Q: What is the starting design, and how does it sit on its target?

A: It is a nanobody against a zinc-ribbon domain-containing protein from Halorussus. The structures, and every verdict on whether binding rises, falls or holds, are computed rather than measured.

Target: MSDDANVSVDRTDREESGGDSEALRARVESLEETVETLTRRLSDLEGNVTWMARHQAAETGNGACPNCNTGGALTVERAPTGKKEVRCTNCDESLR

Starting nanobody: QVQLQESGGGLVQAGGSLRLSCAASGRTSGIYEAGWFRQAPGKEREFVAAVRWSDGSTYNADSVKGRFTISRDNAKNTVSLQMNSLKPEDTAVYYCAAEAATYSPHTSKWYWGQGTQVTVSS

The predicted pose of the binder on its target:
Amino acid sequence: MSDDANVSVDRTDREESGGDSEALRARVESLEETVETLTRRLSDLEGNVTWMARHQAAETGNGACPNCNTGGALTVERAPTGKKEVRCTNCDESLR
Amino acid sequence: QVQLQESGGGLVQAGGSLRLSCAASGRTSGIYEAGWFRQAPGKEREFVAAVRWSDGSTYNADSVKGRFTISRDNAKNTVSLQMNSLKPEDTAVYYCAAEAATYSPHTSKWYWGQGTQVTVSS
Repeated sequence: MSDDANVSVDRTDREESGGDSEALRARVESLEETVETLTRRLSDLEGNVTWMARHQAAETGNGACPNCNTGGALTVERAPTGKKEVRCTNCDESLR
Repeated sequence: QVQLQESGGGLVQAGGSLRLSCAASGRTSGIYEAGWFRQAPGKEREFVAAVRWSDGSTYNADSVKGRFTISRDNAKNTVSLQMNSLKPEDTAVYYCAAEAATYSPHTSKWYWGQGTQVTVSS
């Protein structure tokens, strides 16, 4: 496919190859936006679950850890600074 | 996730001054709060002073109010404790500690340095 139909003035081979590259680039960009959206939704859901678990443990004195999924592992303790915190006795992380 | 290294400890006479420094490395973007703690021989570790990362506010234990000042330098990821009007009862191992996010922004842990000795002679 030489320069018969559409190559004399512009970059026809670049446009044809660019067409496939443009479609792939558009696909990649769409997937990246989807990943960003799903990541944001996941983070929000994790925050909501952690907030509920923290408050439930603060009221009841225990609960399942949303980080390691261990039942009965949450406890109310004092941080080194003296403030109350909800901590998991299995994974040793505090809920914020 | 966060490593802490204290420096600046040593021997000083009562009434003197000393400045402790704590260098934070690792995932320092997740620090929520950092501070200084101390443990004297035969005593439990006690809180000295802390700084909140979000707004830079500070708070001190009553025993050191007016004498010790905590400050932070975000550019260097350091937290410092200026200790003035030192007394023999301030003799202790001083520990830097920080509360920082783990891999999840919704959970945290306290990370501790190895400690630096401060000795105040009469």

Numbering runs sequentially along each chain, without an antibody scheme. The binder's CDR3 stretches from a target helix carrying Ser43, Glu46, Gly47 and Thr50 to the segment from Asp92 to Arg96. CDR1 reaches the target's Lys83 and Arg96, while the binder's Phe37, Phe47, Trp110 and Trp112 gather around the target's Pro80 and Thr81. Each trial makes substitutions in the binder and is compared with the reference, the best design so far.

Q: Trial 1 is E33M+S108N. The binder's Glu33 forms a salt bridge with the target's Lys83, while Ser108 shares a backbone hydrogen bond with Ser94 and rests against Arg96. Does this compromise predicted recognition?

A: Yes, severely, and the starting design remains the reference. No reliable bound arrangement emerges, so there are no new contacts to read. Methionine cannot pair with lysine's charge, which may matter, but either substitution could be responsible.

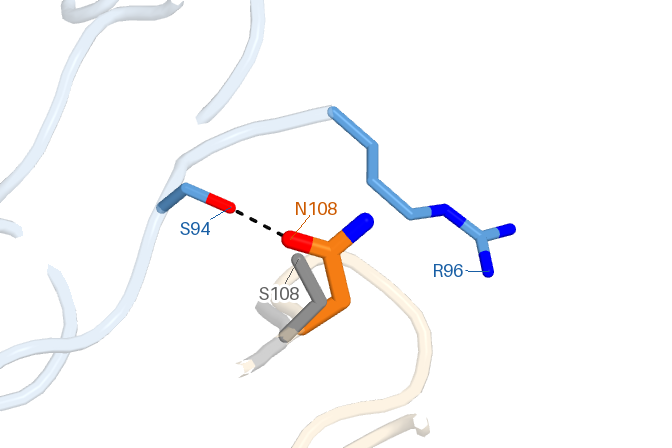
S108N beside the target's Ser94 and Arg96, with the old side chain gray, the new one orange and target residues blue. The close-ups each come from a single predicted structure, whose polar contacts are dashed; the description keeps to bonds found in a majority of the models.

Q: Trial 2 is D55G, at a CDR2 aspartate with no lasting target contact. Does it reduce predicted affinity?

A: No, predicted affinity seems steady, and the substitution is not kept. Gly55 also stays clear of the target, which probably explains the indifference.

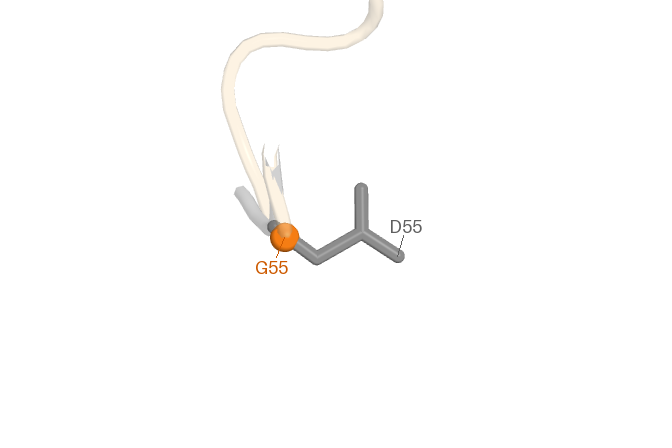
D55G, with no target residue near enough to be drawn.

Q: Trial 3 is Y103H+T107M in CDR3. Tyr103 has no regular partner, while Thr107 lies against the target's Asn67, Glu93 and Ser94 and hydrogen-bonds to Glu93. What happens to predicted affinity?

A: It rises in the prediction, making this the reference. His103 hydrogen-bonds to Asn67. Met107 gives up threonine's hydrogen bond but reaches the target's Leu95, a plausible partner for a flexible, nonpolar chain. Either could supply the gain, which comes despite the binder's Glu99 losing a salt bridge to Lys83 and His106 losing hydrogen bonds to the helix.

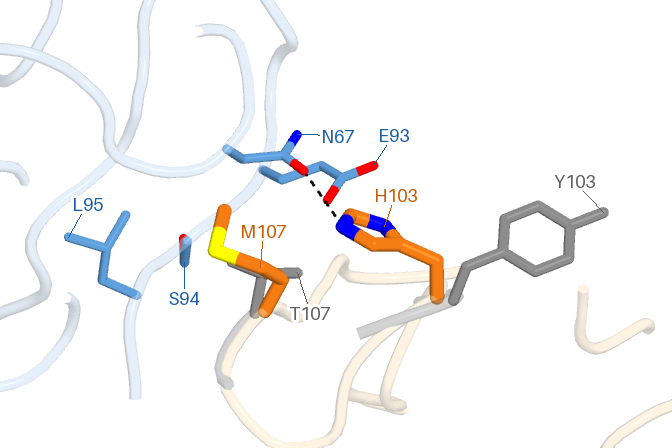
Y103H+T107M with the target's Asn67, Glu93, Ser94 and Leu95.

Q: Trial 4 is E33D+R52G. Glu33 pairs with the target's Lys83, and Arg52 in CDR2 holds its positive charge near that same lysine. True or false: predicted binding weakens.

A: True, it is predicted to weaken, so the reference stands. Asp33 keeps the salt bridge and Gly52 removes the like charge, so those contacts do not explain the decline. The binder's Phe37 does lose touch with Thr81, perhaps reflecting a poorer fit.

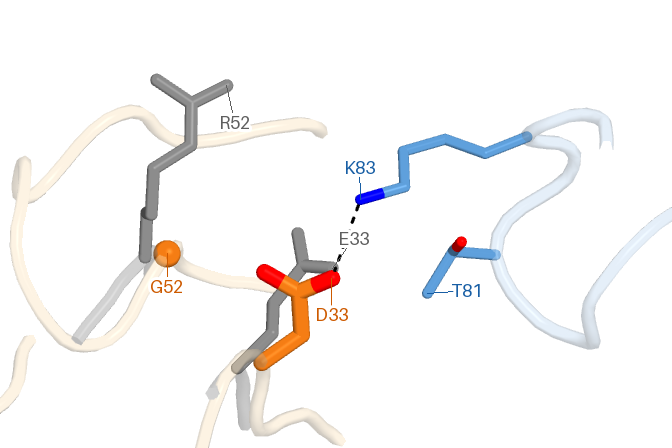
E33D+R52G with the target's Thr81 and Lys83.

Q: Trial 5 is Y32D+H106Y. Tyr32 leans on the target's Arg96. His106 lies against Glu46, Gly47 and Thr50 and shares a backbone hydrogen bond with Arg96. My budget covers only predicted improvements. Does this qualify?

A: It qualifies; predicted binding goes up, and both substitutions enter the reference. Asp32 forms a salt bridge with Arg96, while the binder's Glu99 switches from Arg96 to Lys83. Tyr106 keeps histidine's contacts and adds hydrogen bonds to Ser43. Charge pairing and a longer reach along the helix could both help, though their shares are unknown.

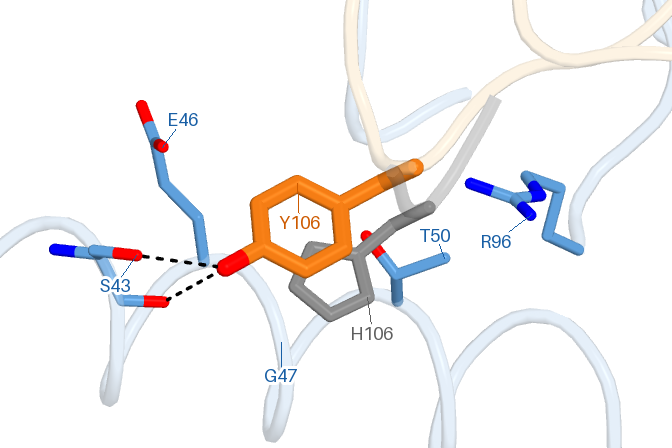
H106Y with the target's Ser43, Glu46, Gly47, Thr50 and Arg96.

Q: Trial 6 is W110I. This CDR3 tryptophan covers the target's Ala79, Pro80 and Thr81. Does predicted binding rise?

A: No, predicted binding falls, and Trp110 stays. Ile110 makes no lasting contact, and the binder's Trp112 loses Pro80 too. Isoleucine is hydrophobic but probably too small to replace a broad ring against this proline-containing patch.

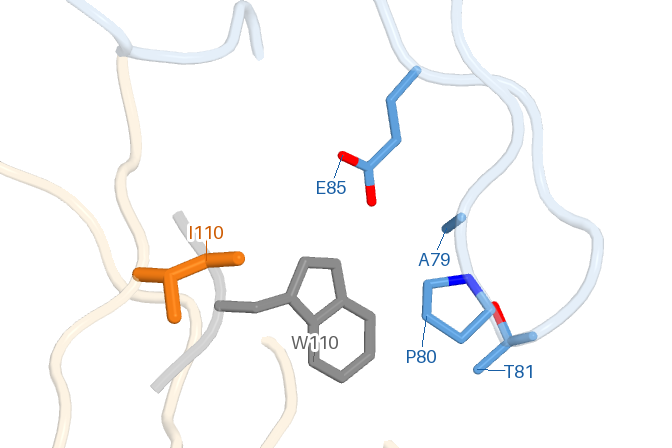
W110I with the target's Ala79, Pro80, Thr81 and Glu85.

Q: Trial 7 is D32S+S108F. Asp32 pairs with the target's Arg96, and Ser108 touches that arginine while bonding to the Ser94 backbone. Is predicted recognition compromised?

A: Yes, the prediction is poorer, and neither is kept. Ser32 offers Arg96 a hydrogen bond without a countercharge, while Phe108 retains serine's partners. The binder's Ala101 and Pro105 also let go of Arg96. A looser hold on that arginine may be the cost, though either substitution could contribute.

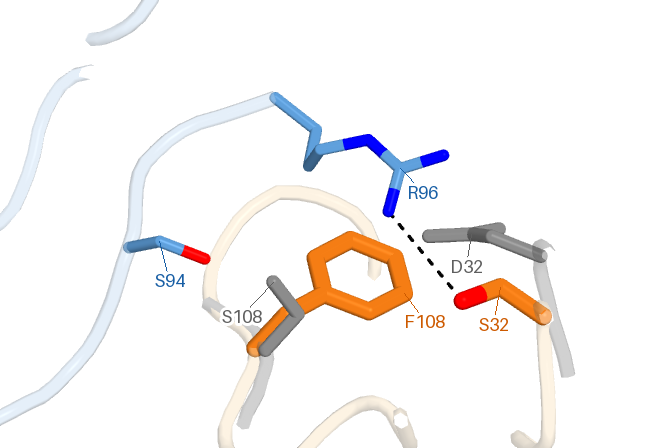
D32S+S108F with the target's Ser94 and Arg96.

Q: Trial 8 is E33S, at the CDR1 glutamate paired with the target's Lys83. Does it reduce predicted affinity?

A: Yes, predicted affinity drops sharply, so Glu33 stays. Ser33 only grazes Pro80 and Thr81, the binder shifts on the target, and Glu99 also loses Lys83. As a lone substitution, this suggests that Glu33's salt bridge helps fix the whole binder in position.

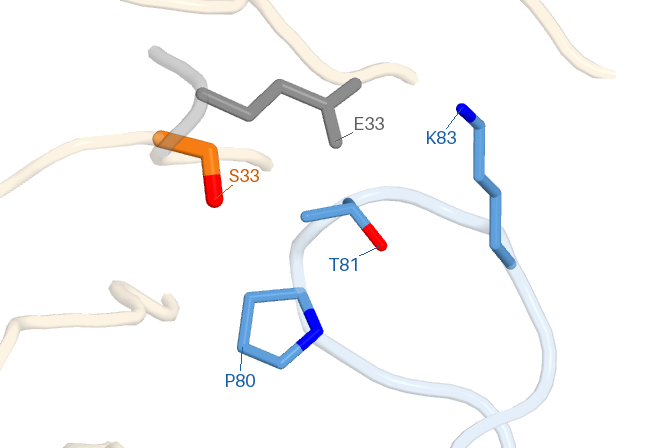
E33S with the target's Pro80, Thr81 and Lys83.

Q: Trial 9 is Y106D. Tyr106 hydrogen-bonds to the target's Ser43 and the Arg96 backbone, and lies along Glu46, Gly47 and Thr50. What does this do to predicted affinity?

A: It reduces predicted affinity, and Tyr106 stays. Asp106 keeps Thr50 and the backbone bond, but loses Ser43 and brings a negative charge near Glu46. Reduced coverage of the helix and repulsion are both likely costs.

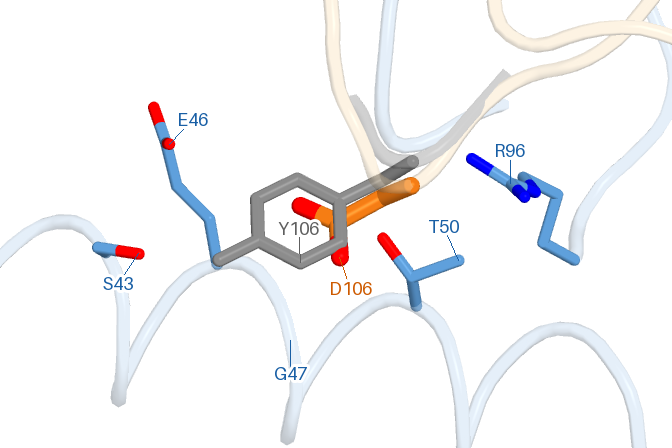
Y106D with the target's Ser43, Glu46, Gly47, Thr50 and Arg96.

Q: Trial 10 is A101N, at a CDR3 alanine resting against the target's Arg96. True or false: predicted binding weakens.

A: True, it comes out weaker in the prediction and is dropped. Asn101 scarcely reaches Arg96, and the binder loses bonds from Pro105 to Arg96 and Glu99 to Lys83. The larger, polar side chain may unsettle a loop that fits closely around alanine.

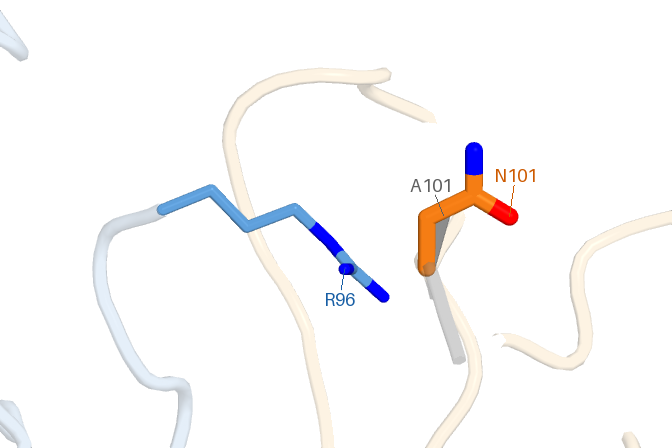
A101N beside the target's Arg96.

Q: Trial 11 is S104N, at a CDR3 serine that just brushes the target's Asn67. Does it earn a place in a budget reserved for predicted gains?

A: It does; predicted binding goes up, and this becomes the reference. Asn104 hydrogen-bonds to Asn67. The longer amide side chain apparently spans a gap that serine leaves open, without disturbing other contacts.

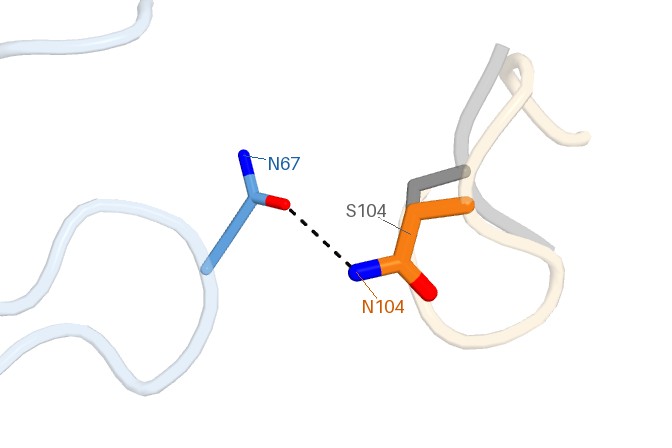
S104N beside the target's Asn67.

Q: Trial 12 is A101G+T102R. Ala101 touches the target's Arg96, and Thr102 nestles against Glu93 and hydrogen-bonds to it. Does predicted binding rise?

A: No, predicted binding falls steeply, with no dependable pose, and the reference stands. Arginine could in principle pair with Glu93, but its bulk may not fit, or glycine may loosen the loop. The trial cannot separate these possibilities.

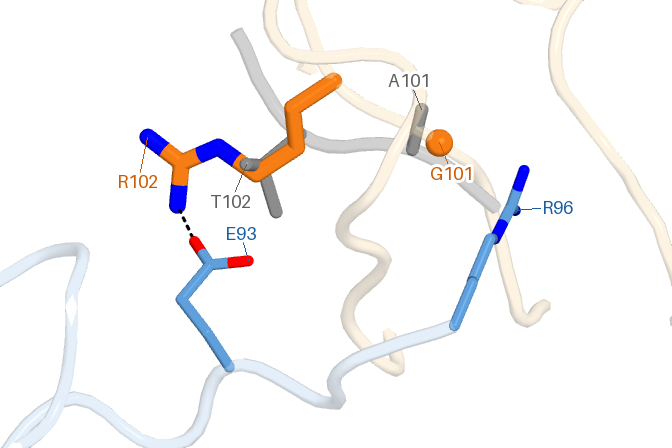
A101G+T102R with the target's Glu93 and Arg96.

Q: Trial 13 is P105R. The backbone of this CDR3 proline hydrogen-bonds to the target's Arg96. Does it compromise predicted recognition?

A: No, predicted recognition is essentially unaffected, and Pro105 stays. Arg105 keeps the backbone bond and adds a hydrogen bond to Ser43. That may be offset by losing proline's rigidity, or may simply be worth little.

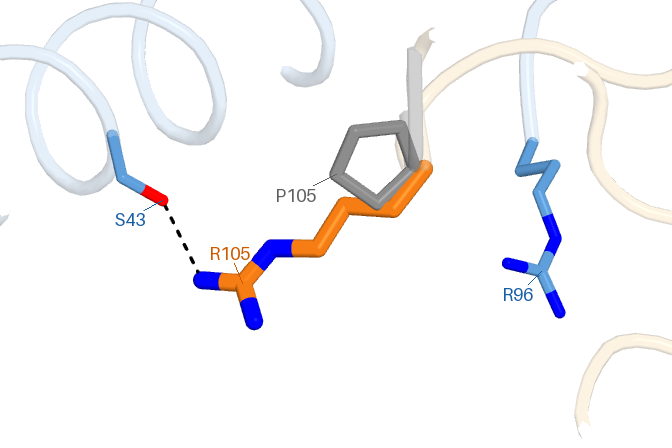
P105R with the target's Ser43 and Arg96.

Q: Trial 14 is E99R+M107L. Glu99 pairs with the target's Lys83 but also sits near the negative Glu85. Met107 touches Asn67, Glu93, Ser94 and Leu95. Is predicted affinity reduced?

A: Yes, predicted affinity drops greatly, and neither is kept. Arg99 pairs with Glu85 but places a positive charge near Arg96. Leu107 loses Ser94, and the binder's Asn104 loses its bond to Asn67. Charge reversal beside Arg96 is a plausible cause, though the branched leucine may also fit poorly.

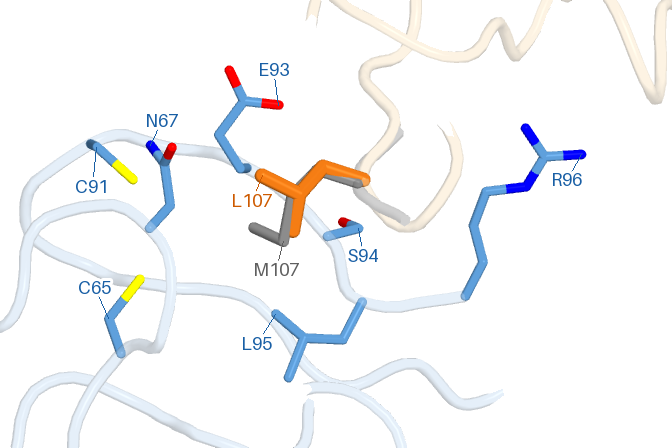
M107L with surrounding target residues, including Asn67, Glu93, Ser94 and Leu95.

Q: Trial 15 is D32Y+M107F. Asp32 has its salt bridge to the target's Arg96, and Met107 lies between Asn67 and the stretch from Glu93 to Leu95. What happens to predicted affinity?

A: It is much reduced in the prediction, so the reference holds. Tyr32 touches Arg96 without pairing its charge. Phe107 gains Pro66 but loses Ser94, and the Asn104 bond to Asn67 disappears. The missing salt bridge, a rigid ring displacing the loop, or both could be responsible.

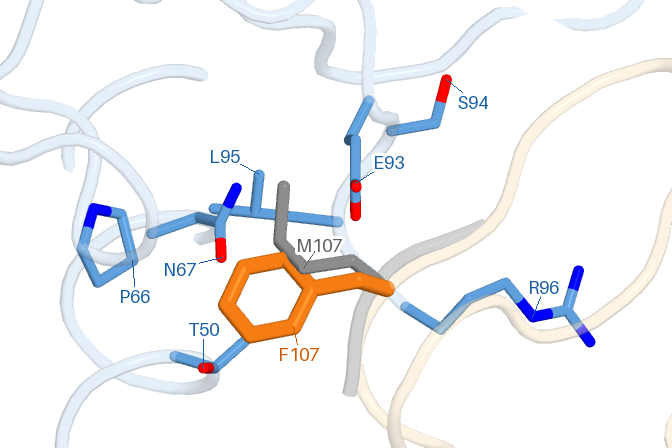
M107F with surrounding target residues, including Pro66, Asn67, Glu93, Ser94 and Leu95.

Q: Trial 16 is E33Y+E99D. Both glutamates form salt bridges with the target's Lys83, and Glu99 also lies near Glu85. True or false: predicted binding weakens.

A: True, it is predicted to be far weaker, and both glutamates stay. Tyr33 merely rests on Thr81 and Lys83. The shorter Asp99 loses the salt bridge yet remains near Glu85, and the binder's Trp110 loses Ala79 and Thr81. Leaving Lys83 without an acidic partner probably accounts for much of this.

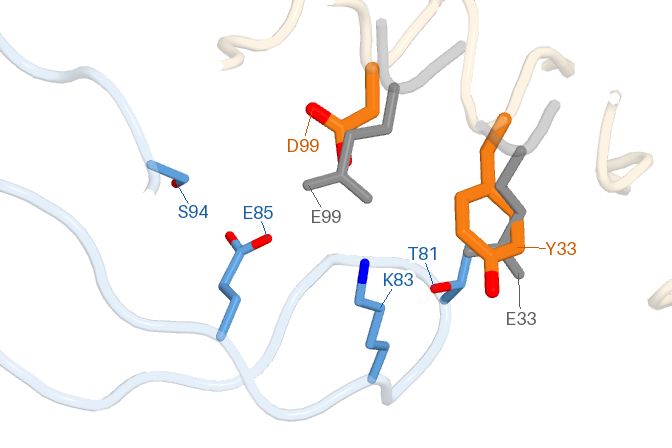
E33Y+E99D with the target's Thr81, Lys83, Glu85 and Ser94.

Q: Trial 17 is W110I again, now with Asn104 present. Trp110 still covers the target's Ala79, Pro80 and Thr81. Does it qualify as a predicted improvement worth paying for?

A: It doesn't; predicted binding goes far down, and Trp110 stays. Ile110 again makes no lasting contact, and the binder's Thr102, Asn104 and Tyr106 lose hydrogen bonds. This suggests that tryptophan also steadies the rest of CDR3.

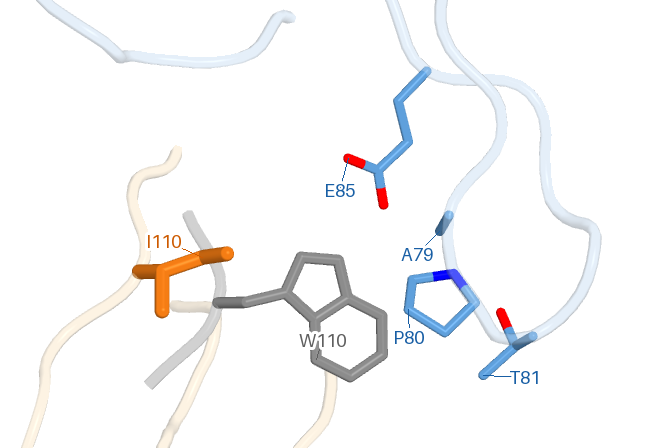
W110I with the target's Ala79, Pro80, Thr81 and Glu85.

Q: Trial 18 is W110F, putting a different aromatic ring where tryptophan meets the target's Ala79, Pro80 and Thr81. Does predicted binding rise?

A: No, predicted binding falls heavily, and the reference stands. Phe110 keeps Pro80 and Thr81 but misses Ala79, and Asn104 loses its bond to Asn67. Aromatic character alone seems insufficient; tryptophan's larger surface probably matters.

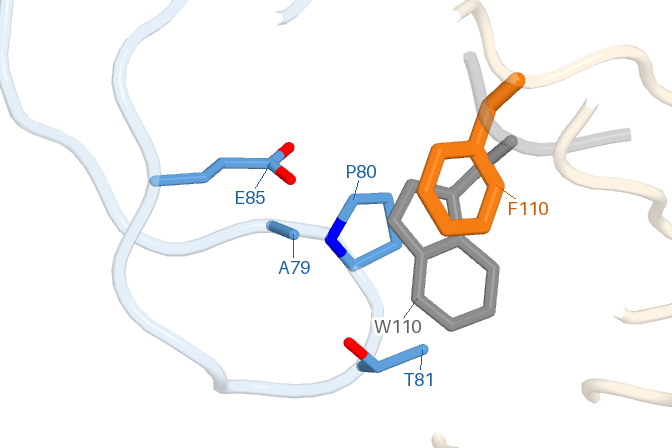
W110F with the target's Ala79, Pro80, Thr81 and Glu85.

Q: Trial 19 is D32N+S108G. Asp32 pairs with the target's Arg96, while Ser108 touches Arg96 and bonds to the Ser94 backbone. Is predicted recognition compromised?

A: Yes, the prediction is much poorer, and neither is kept. Asn32 touches Arg96 without a salt bridge. Gly108 keeps the backbone bond but loses Arg96, while Asn104 moves from Asn67 toward the helix. Lost charge and a more flexible loop are both plausible causes.

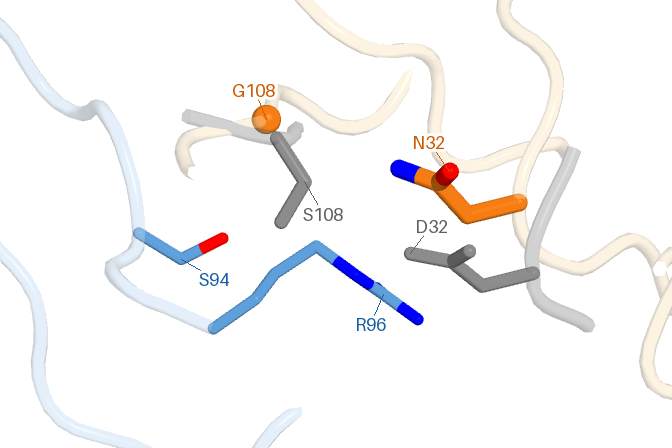
D32N+S108G with the target's Ser94 and Arg96.

Q: Which design is best overall?

A: The one from trial 11, carrying Y32D+Y103H+S104N+H106Y+T107M. It is predicted to bind far better than the start, with a confidently modelled interface.

Final nanobody: QVQLQESGGGLVQAGGSLRLSCAASGRTSGIDEAGWFRQAPGKEREFVAAVRWSDGSTYNADSVKGRFTISRDNAKNTVSLQMNSLKPEDTAVYYCAAEAATHNPYMSKWYWGQGTQVTVSS

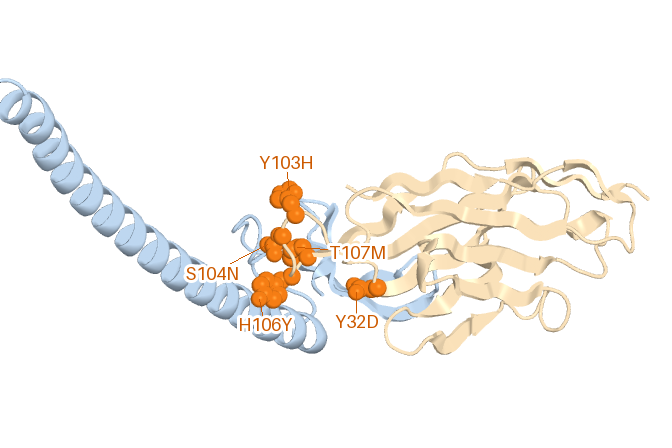
The final complex, with the target pale blue, the binder pale orange and side chains that differ from the start as orange spheres.

Q: What does this target want from a binder?

A: The predictions favor acidic partners for its positive residues: the binder's Glu33, supported by Glu99, for Lys83, and Asp32 for Arg96. Position 32, however, never changes alone. They also favor Trp110's broad ring over the target's Ala79 to Thr81, with framework aromatics alongside.

Elsewhere in CDR3, they favor a small Ala101 against Arg96, Asn104 hydrogen-bonding to Asn67, and Tyr106 lying along the helix to reach Ser43. Thr102 at Glu93, a flexible Met107 reaching Leu95 and Ser108 backbone-bonded to Ser94 complete the interface, though their individual worth is untested. His103 likewise comes only as part of a pair.

They disfavor leaving Lys83 or Arg96 without an acid, shrinking position 110, placing a negative charge at 106 near Glu46, or putting a larger polar group at 101. Positions 55 and 105 tolerate the substitutions tried, and an extra hydrogen bond does not by itself guarantee better predicted binding.